A tyrosine in a loop of YloU, an alkaline shock family protein from Rhodococcus, is the landmark of the site considered here. Nearby lies a strand that runs into a loop bearing histidine and leucine, offering a mixture of nonpolar side chains, charges and backbone groups.

Target sequence: MTLDGGTSNGGTSHREAPVRTDRTPADLVDDVASTVLSISGIAGLHGGEFGEIATYLPGRRVAGIRLGGPAGCEIHVIALYPADLPALGEAVRRYVEPIVDGPVRVVFQDIRHPLADQVSAEKQVPS

Starting minibinder: PSEEEIEKLVEELNKQYNELERKEESGSITEEEILEAFAEIRKTFRKLFKEAKKLGGSEDYVVAMRDGKFYVYRVQ

In silico complex, binder last:
């Protein structure tokens, strides 16, 4: 019986008005995450020192994105070295604002060197 | 955390960053040495971020970098 099961079993409703007319919070946050991670200079999303920055969804969470925070959409990221952080933040805002139809705040929590993804050597290469 | 501690961390971070950038441009540094130097930069960056967050009493202050220089600014 699925008529009454929606109250506790993954209803698509939520307490707040939708950010866009045709999207759920889950669709929006997934689109934001994909968009942010596609931007050159972004190494990843960052959930905060204690995991406190996230969007909570039925059965899962998306770290680093807060849709309904005090400053609108907050996005916490890890930047790739070297980066112009103000320019990178503006790029994130430009790509994400149309998705959430509202203000976007970008926070750089950490930085990472591109070599950290490519180098897995146990010892140095001989000179 | 004090503003003086913030300033010292910014100076340290900039020194570390510029030295690594100089060595990378000259080609005088191995990939392993780059990663080791960057680990120290990342440690200093994370400390600066935490101290800057405490200074503002909110999440309005962030660490930024441009043209090889780190600074702390208020989120717009």
């Amino acid at each position: 019986m699925t008529l009454d099961g929606g109250t506790s079993n993954g209803g698509t409703s939520h307490r707040e008005a939708p950010v866009r007319t045709d999207r759920t919070p889950a669709d929006l946050v997934d689109d934001v995450a994909s968009t942010v991670l596609s931007i050159s200079g972004i190494a990843g999303l960052h959930g905060g020192e204690f995991g406190e920055i996230a969007t909570y969804l039925p059965g899962r969470r998306v770290a680093g994105i807060r849709l309904g925070g005090p400053a609108g959409c907050e996005i916490h990221v890890i930047a790739l070295y070297p980066a112009d952080l103000p320019a990178l933040g503006e790029a994130v805002r430009r790509y994400v604002e149309p998705i959430v139809d509202g203000p976007v705040r970008v926070v750089f929590q950490d930085i990472r060197h591109p070599l950290a993804d490519q180098v897995s050597a146990e010892k140095q290469v001989p000179s | 955390p004090s503003e003086e501690e913030i300033e010292k961390l910014v100076e340290e971070l900039n020194k570390q960053y510029n030295e690594l950038e100089r060595k990378e441009e000259s080609g005088s540094i191995t990939e392993e040495e780059i990663l080791e130097a960057f680990a120290e930069i990342r440690k200093t960056f994370r400390k600066l971020f935490k101290e800057a967050k405490k200074l503002g009493g909110s999440e309005d202050y962030v660490v930024a970098m441009r043209d090889g220089k780190f600074y702390v600014y208020r989120v717009q």

The binder's second helix lies along target residues V107 to A116, its first helix reaches the tyrosine, Y81, and its first strand meets P82 to P86. Residues numbered above 76 belong to the target; lower numbers are the binder's unless stated otherwise. Each mutant is built on, and compared with, the incumbent, the best design so far. No affinity has been measured, and every structure and outcome here is a prediction.

## Mutant 1: F38L

F38, on the second helix, rests against Y81, I111, R112 and H113. Replacing it with leucine is computed to be highly unfavorable, and the mutant cannot be placed reliably on the target. A broad, flat ring probably bridges these residues in a way that a smaller, branched side chain cannot.

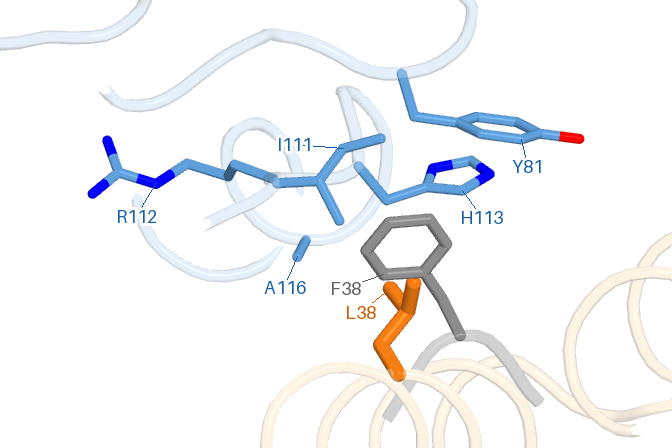
F38L beside target Y81, I111, R112 and H113, with the old side chain in gray, the new one in orange and target residues in blue. Throughout, dashed lines are the polar contacts of just the one model drawn; the text counts only contacts that most of the models share.

## Mutant 2: F45W

Farther along that helix, F45 contacts D110 and I111. Tryptophan here is predicted to be harmless but no improvement, so the starting design stays. The larger ring also reaches L85, and R46 trades its packing against D110 for a salt bridge, while E24 loses its hydrogen bond to Y81. There appears to be room for extra bulk, with gains and losses roughly cancelling.

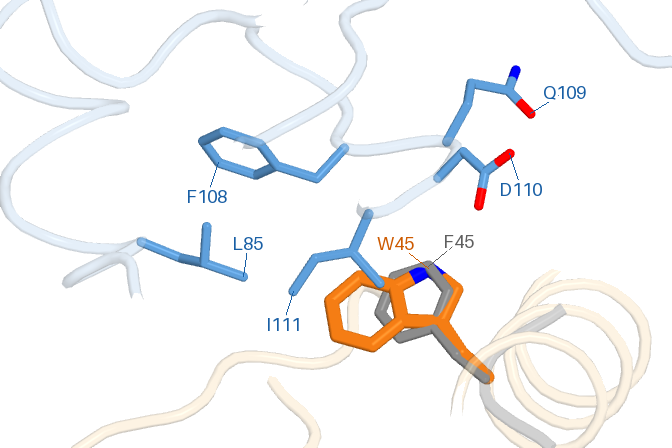
F45W with target L85, F108, D110 and I111.

## Mutant 3: E21L and D60V

E21, on the first helix, only grazes Y81, while the loop residue D60 forms a salt bridge with R105. The double mutant is predicted to bind better and becomes the incumbent. L21 lies against Y81 and P82, and Y17 also reaches P82. V60 has no lasting contact, and the E24–Y81 and M65–L85 hydrogen bonds are absent. Leucine plausibly suits the tyrosine and proline rings better than a charged glutamate does, though neither mutation is tested alone.

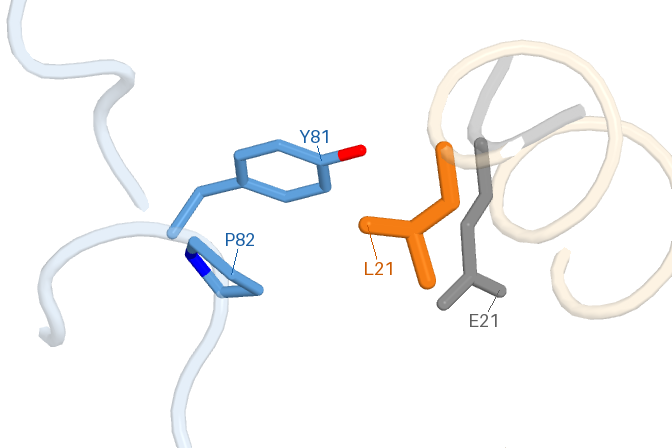
E21L with target Y81 and P82.

## Mutant 4: L35N

In the incumbent, L35 of the second helix touches L115, A116 and V119. Asparagine in its place is expected to reduce affinity and is not kept. N35 retains only A116; E31 and I34 let go of L115, and L21 of Y81. A short polar amide is likely a poor partner for this hydrophobic patch.

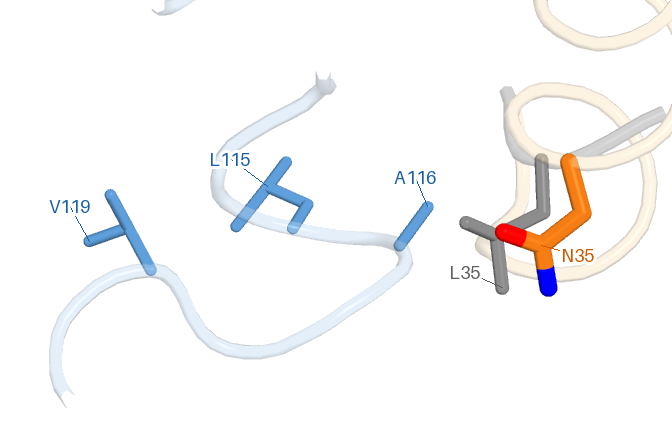
L35N with target L115, A116 and V119.

## Mutant 5: L20F and F38L

L20, on the first helix, leans on Y81, and F38 spans Y81 and I111 to H113. This mutant is predicted to bind far worse, with no trustworthy pose. F38L alone has a similar effect, so the result says little about L20F except that it fails to compensate.

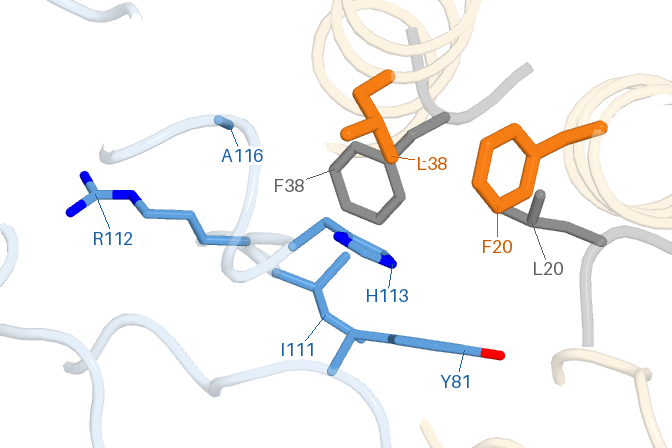
F38L and L20F with target Y81, I111, R112 and H113.

## Mutant 6: F38W and F45L

Here both F38, against Y81 and I111 to H113, and F45, against D110 and I111, are replaced. The combination is computed to be strongly unfavorable, and its position on the target is uncertain. Tryptophan may crowd position 38, leucine may underfill position 45, or both.

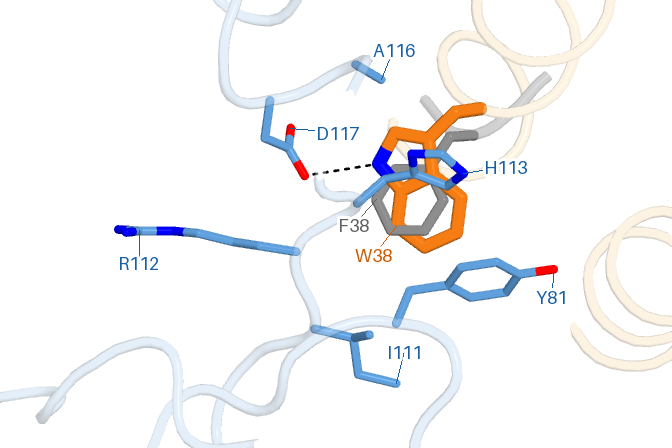
F38W with target Y81, I111, R112 and H113.

## Mutant 7: I41V and D67N

I41, on the second helix, just brushes I111, and the loop residue D67 has no persistent target contact. Together the mutations are predicted to be helpful, and both are carried forward. V41 and N67 engage the target no more than their predecessors, although R42 now touches I111. The contacts offer no clear explanation for the gain.

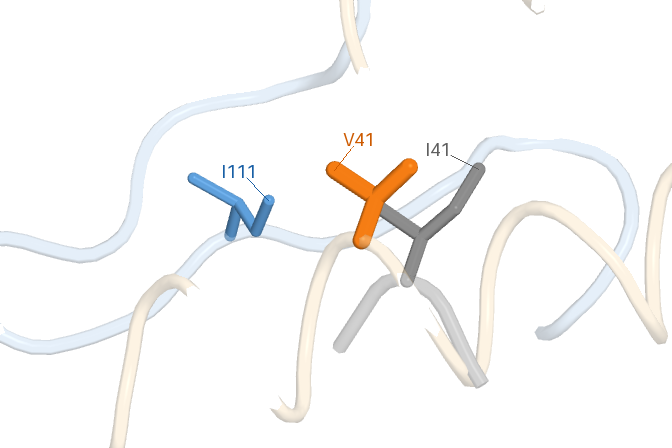
I41V with target I111.

## Mutant 8: Y17N and F45Y

Y17, on the first helix, lies on Y81 and hydrogen-bonds to the A83 backbone; F45 now contacts F108, D110 and I111. These mutations are expected to enhance affinity, making this the new incumbent.

The binder settles into a shifted pose. N17 both touches and hydrogen-bonds to Y81, while Y45 keeps D110 and I111 and hydrogen-bonds to the F108 backbone. L35 reaches H113, R46 bonds to the Q109 side chain, and K50 meets target E49, though L21 leaves P82. Tyrosine may suit position 45 by preserving the ring while adding a hydroxyl for the target strand, but the credit cannot be divided between the mutations.

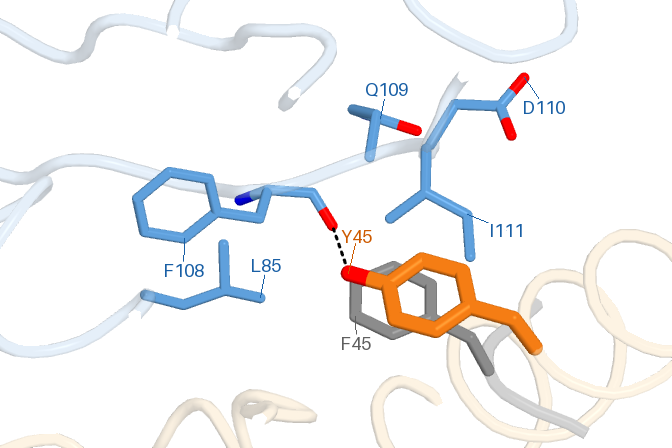
F45Y with target F108, Q109, D110 and I111.

## Mutant 9: L20I and R46H

L20 rests on Y81. R46, on the second helix, lies against D110 and hydrogen-bonds to the backbone and side chain of Q109. The pair is predicted to be harmful and is dropped. I20 scarcely reaches Y81, and binder H46 bonds to D110 but misses Q109. R42 swaps packing on I111 for a bond to its backbone, and K50 leaves target E49. Either isoleucine's different branching or histidine's shorter reach could be responsible.

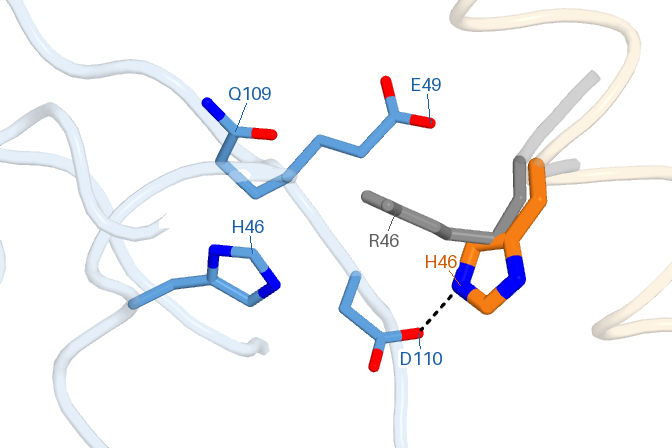
R46H on the binder with the target's own H46, E49, Q109 and D110.

## Mutant 10: F38Y and Y45E

F38 sits among Y81, I111, R112 and H113, while Y45 covers D110 and I111 and bonds to the F108 backbone. A large loss of affinity is expected for this mutant, which yields no dependable pose. Glutamate removes a ring and would put negative charge near D110, and the added hydroxyl at 38 may be hard to accommodate. Their effects cannot be separated.

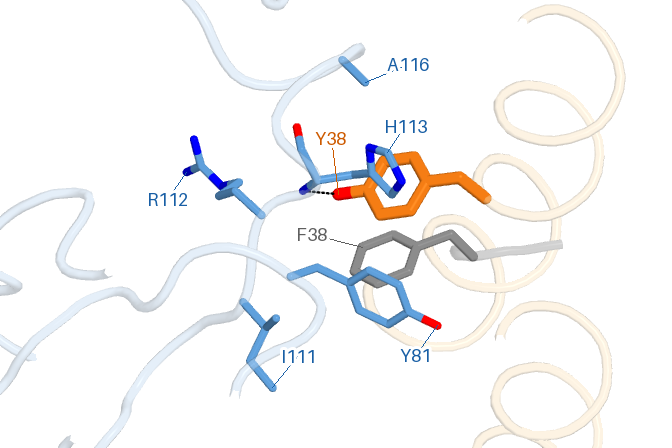
F38Y with target Y81, I111, R112 and H113.

## Mutant 11: L20F and F38L

This pair returns on the current incumbent, where L20 still touches Y81 and F38 keeps the same partners. Binding is again predicted to be much worse, but this time there is a pose to inspect. L38 contacts only H113 and L115, and F20 has no stable partner. N17, E31 and I34 lose packing contacts, and R42 comes close to the like-charged R112. This supports the inference that the ring at 38 holds the Y81 loop and the I111 region against the binder.

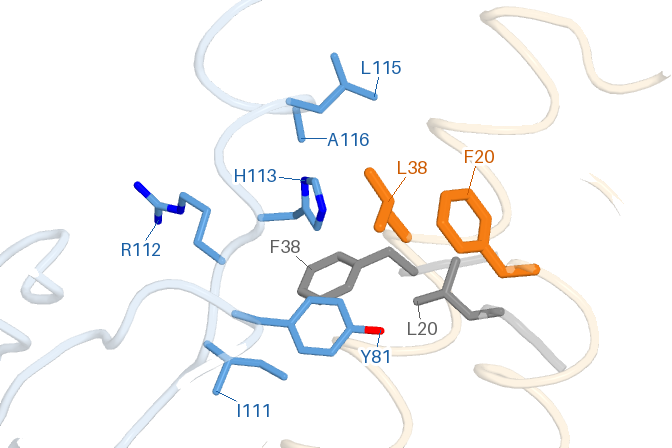
F38L and L20F with target Y81, I111, H113 and L115.

## Mutant 12: F49R

F49, late in the second helix, lies over V107 and Q109. Arginine here is computed to be favorable and joins the incumbent. R49 runs along F108 and Q109, hydrogen-bonding to the backbone of the former and to the latter's side chain. R46 gives up its bonds to Q109 and forms a salt bridge with D110. This single mutation suggests that the strand's polar groups are better served by a long hydrogen-bond donor than by a nonpolar ring.

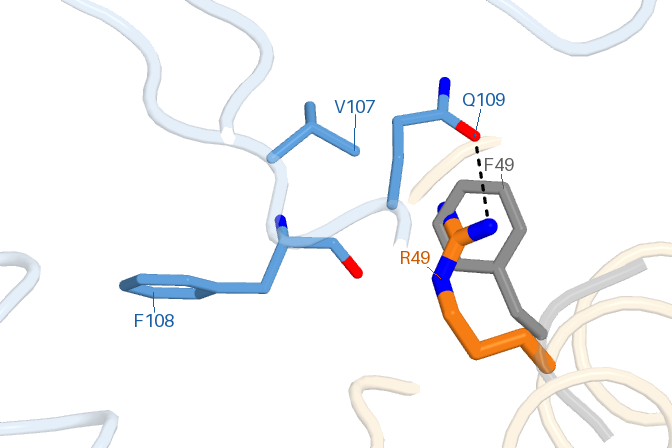
F49R with target V107, F108 and Q109.

## Mutant 13: E59P and F70M

The loop residue E59 lies against R105 and V107, and F70, on the second strand, touches I111. Their replacement is predicted to be very harmful and is rejected. Neither new residue holds a target contact, and the pose moves. Fresh contacts, including V63 with L85 and an A64–A83 backbone bond, come with the loss of A64 on P86, M65 on Y81 and the K50 salt bridge to target E49. Proline may distort the loop, and methionine may support the interface less well than a ring.

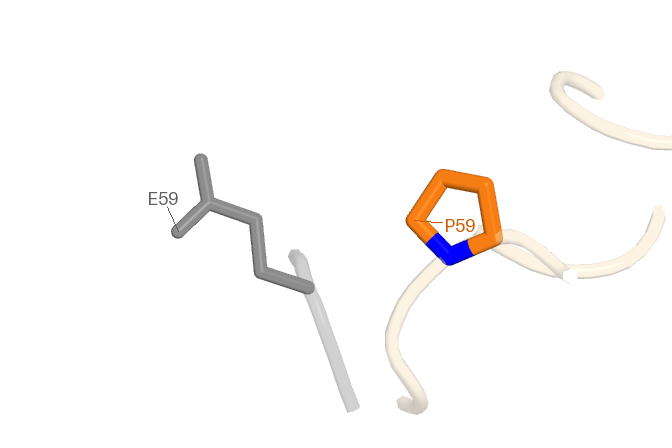
E59P, with the old binder superimposed on the new pose and no target residue near enough to draw.

## Mutant 14: E59P and V75G

E59 contacts R105 and V107, whereas V75, near the chain's end, has no regular target partner. The mutant is predicted to bind worse, and the incumbent stands. P59 and G75 both stay clear of the target, although L35 gains V119. Losing E59's contacts is a plausible cause, but glycine could also loosen the binder's fold.

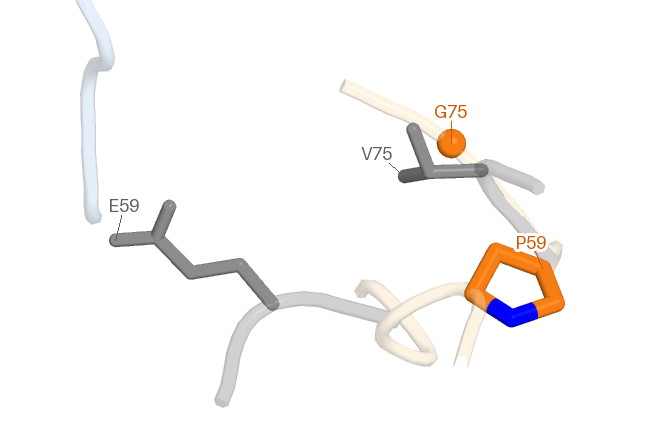
E59P and V75G, with the old binder superimposed on the new pose and no target residue near enough to draw.

## Mutant 15: I6T and K8A

I6 and K8, early in the first helix, make no sustained contact with the target. Changing them is computed to be unfavorable, so both are retained. The new residues also stay out of the interface, and R66 loses its packing on P86. Direct contacts do not account for the result; an effect on the binder's own structure is possible.

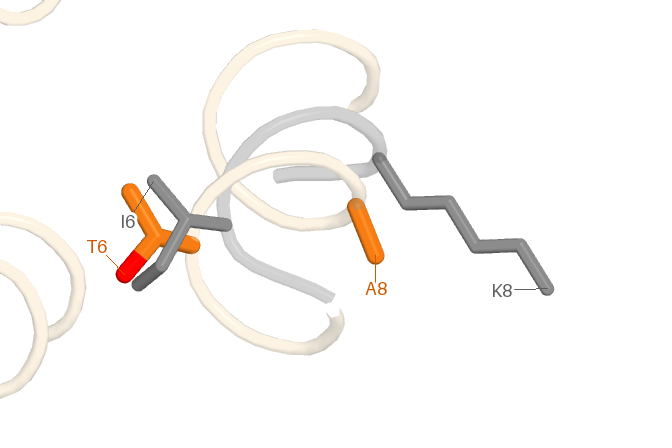
I6T and K8A, with no target residue near enough to draw.

## Mutant 16: E59P and A64D

E59 touches R105 and V107, and A64, on the first strand, sits against P86. This combination is expected to reduce affinity and is set aside. P59 again lacks a partner, D64 approaches the like-charged D84, and packing of R66 on D84 and R42 on D110 is lost. Charge repulsion probably contributes. Every mutant with E59P is predicted to bind worse, although that mutation never appears alone.

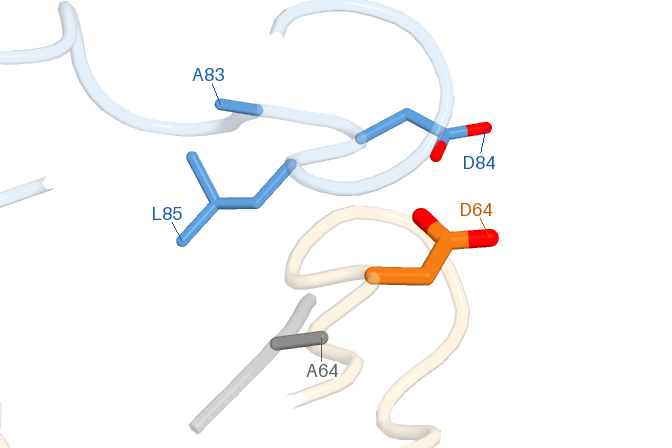
A64D with target A83, D84 and L85, the old binder superimposed on the new pose.

## What the target wants

The best design overall is mutant 12, which carries Y17N, E21L, I41V, F45Y, F49R, D60V and D67N. It is predicted to bind far better than the starting design, with a confidently modelled interface.

Final sequence: PSEEEIEKLVEELNKQNNELLRKEESGSITEEEILEAFAEVRKTYRKLRKEAKKLGGSEVYVVAMRNGKFYVYRVQ

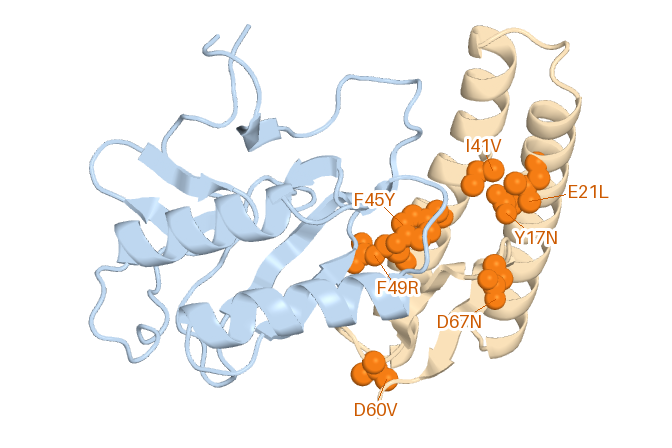
The final complex, with the target in pale blue, the binder in pale orange and side chains that differ from the start as orange spheres.

The predictions favor an interface carried by the second helix. Phenylalanine at 38 joins Y81 to the I111–H113 stretch, and leucine at 35 covers the nonpolar patch around L115 and A116. Farther along, the preference turns polar: a ring at 45, tyrosine in the best design, and arginine at 49 reach the F108 backbone, while R42 and R46 pair with D110 and K50 with target E49. Around this core, N17 and L20 meet Y81, E59 lies on R105 and V107, A64 and M65 fit along the Y81–P86 segment, R66 pairs with D84, and F70 touches I111.

The clearest things to avoid are leucine at 38 and asparagine at 35, each predicted to be harmful on its own. On weaker evidence from paired mutations, the predictions also disfavor other rings at 38, proline at 59, and acidic side chains at 45 or 64, near the target's aspartates.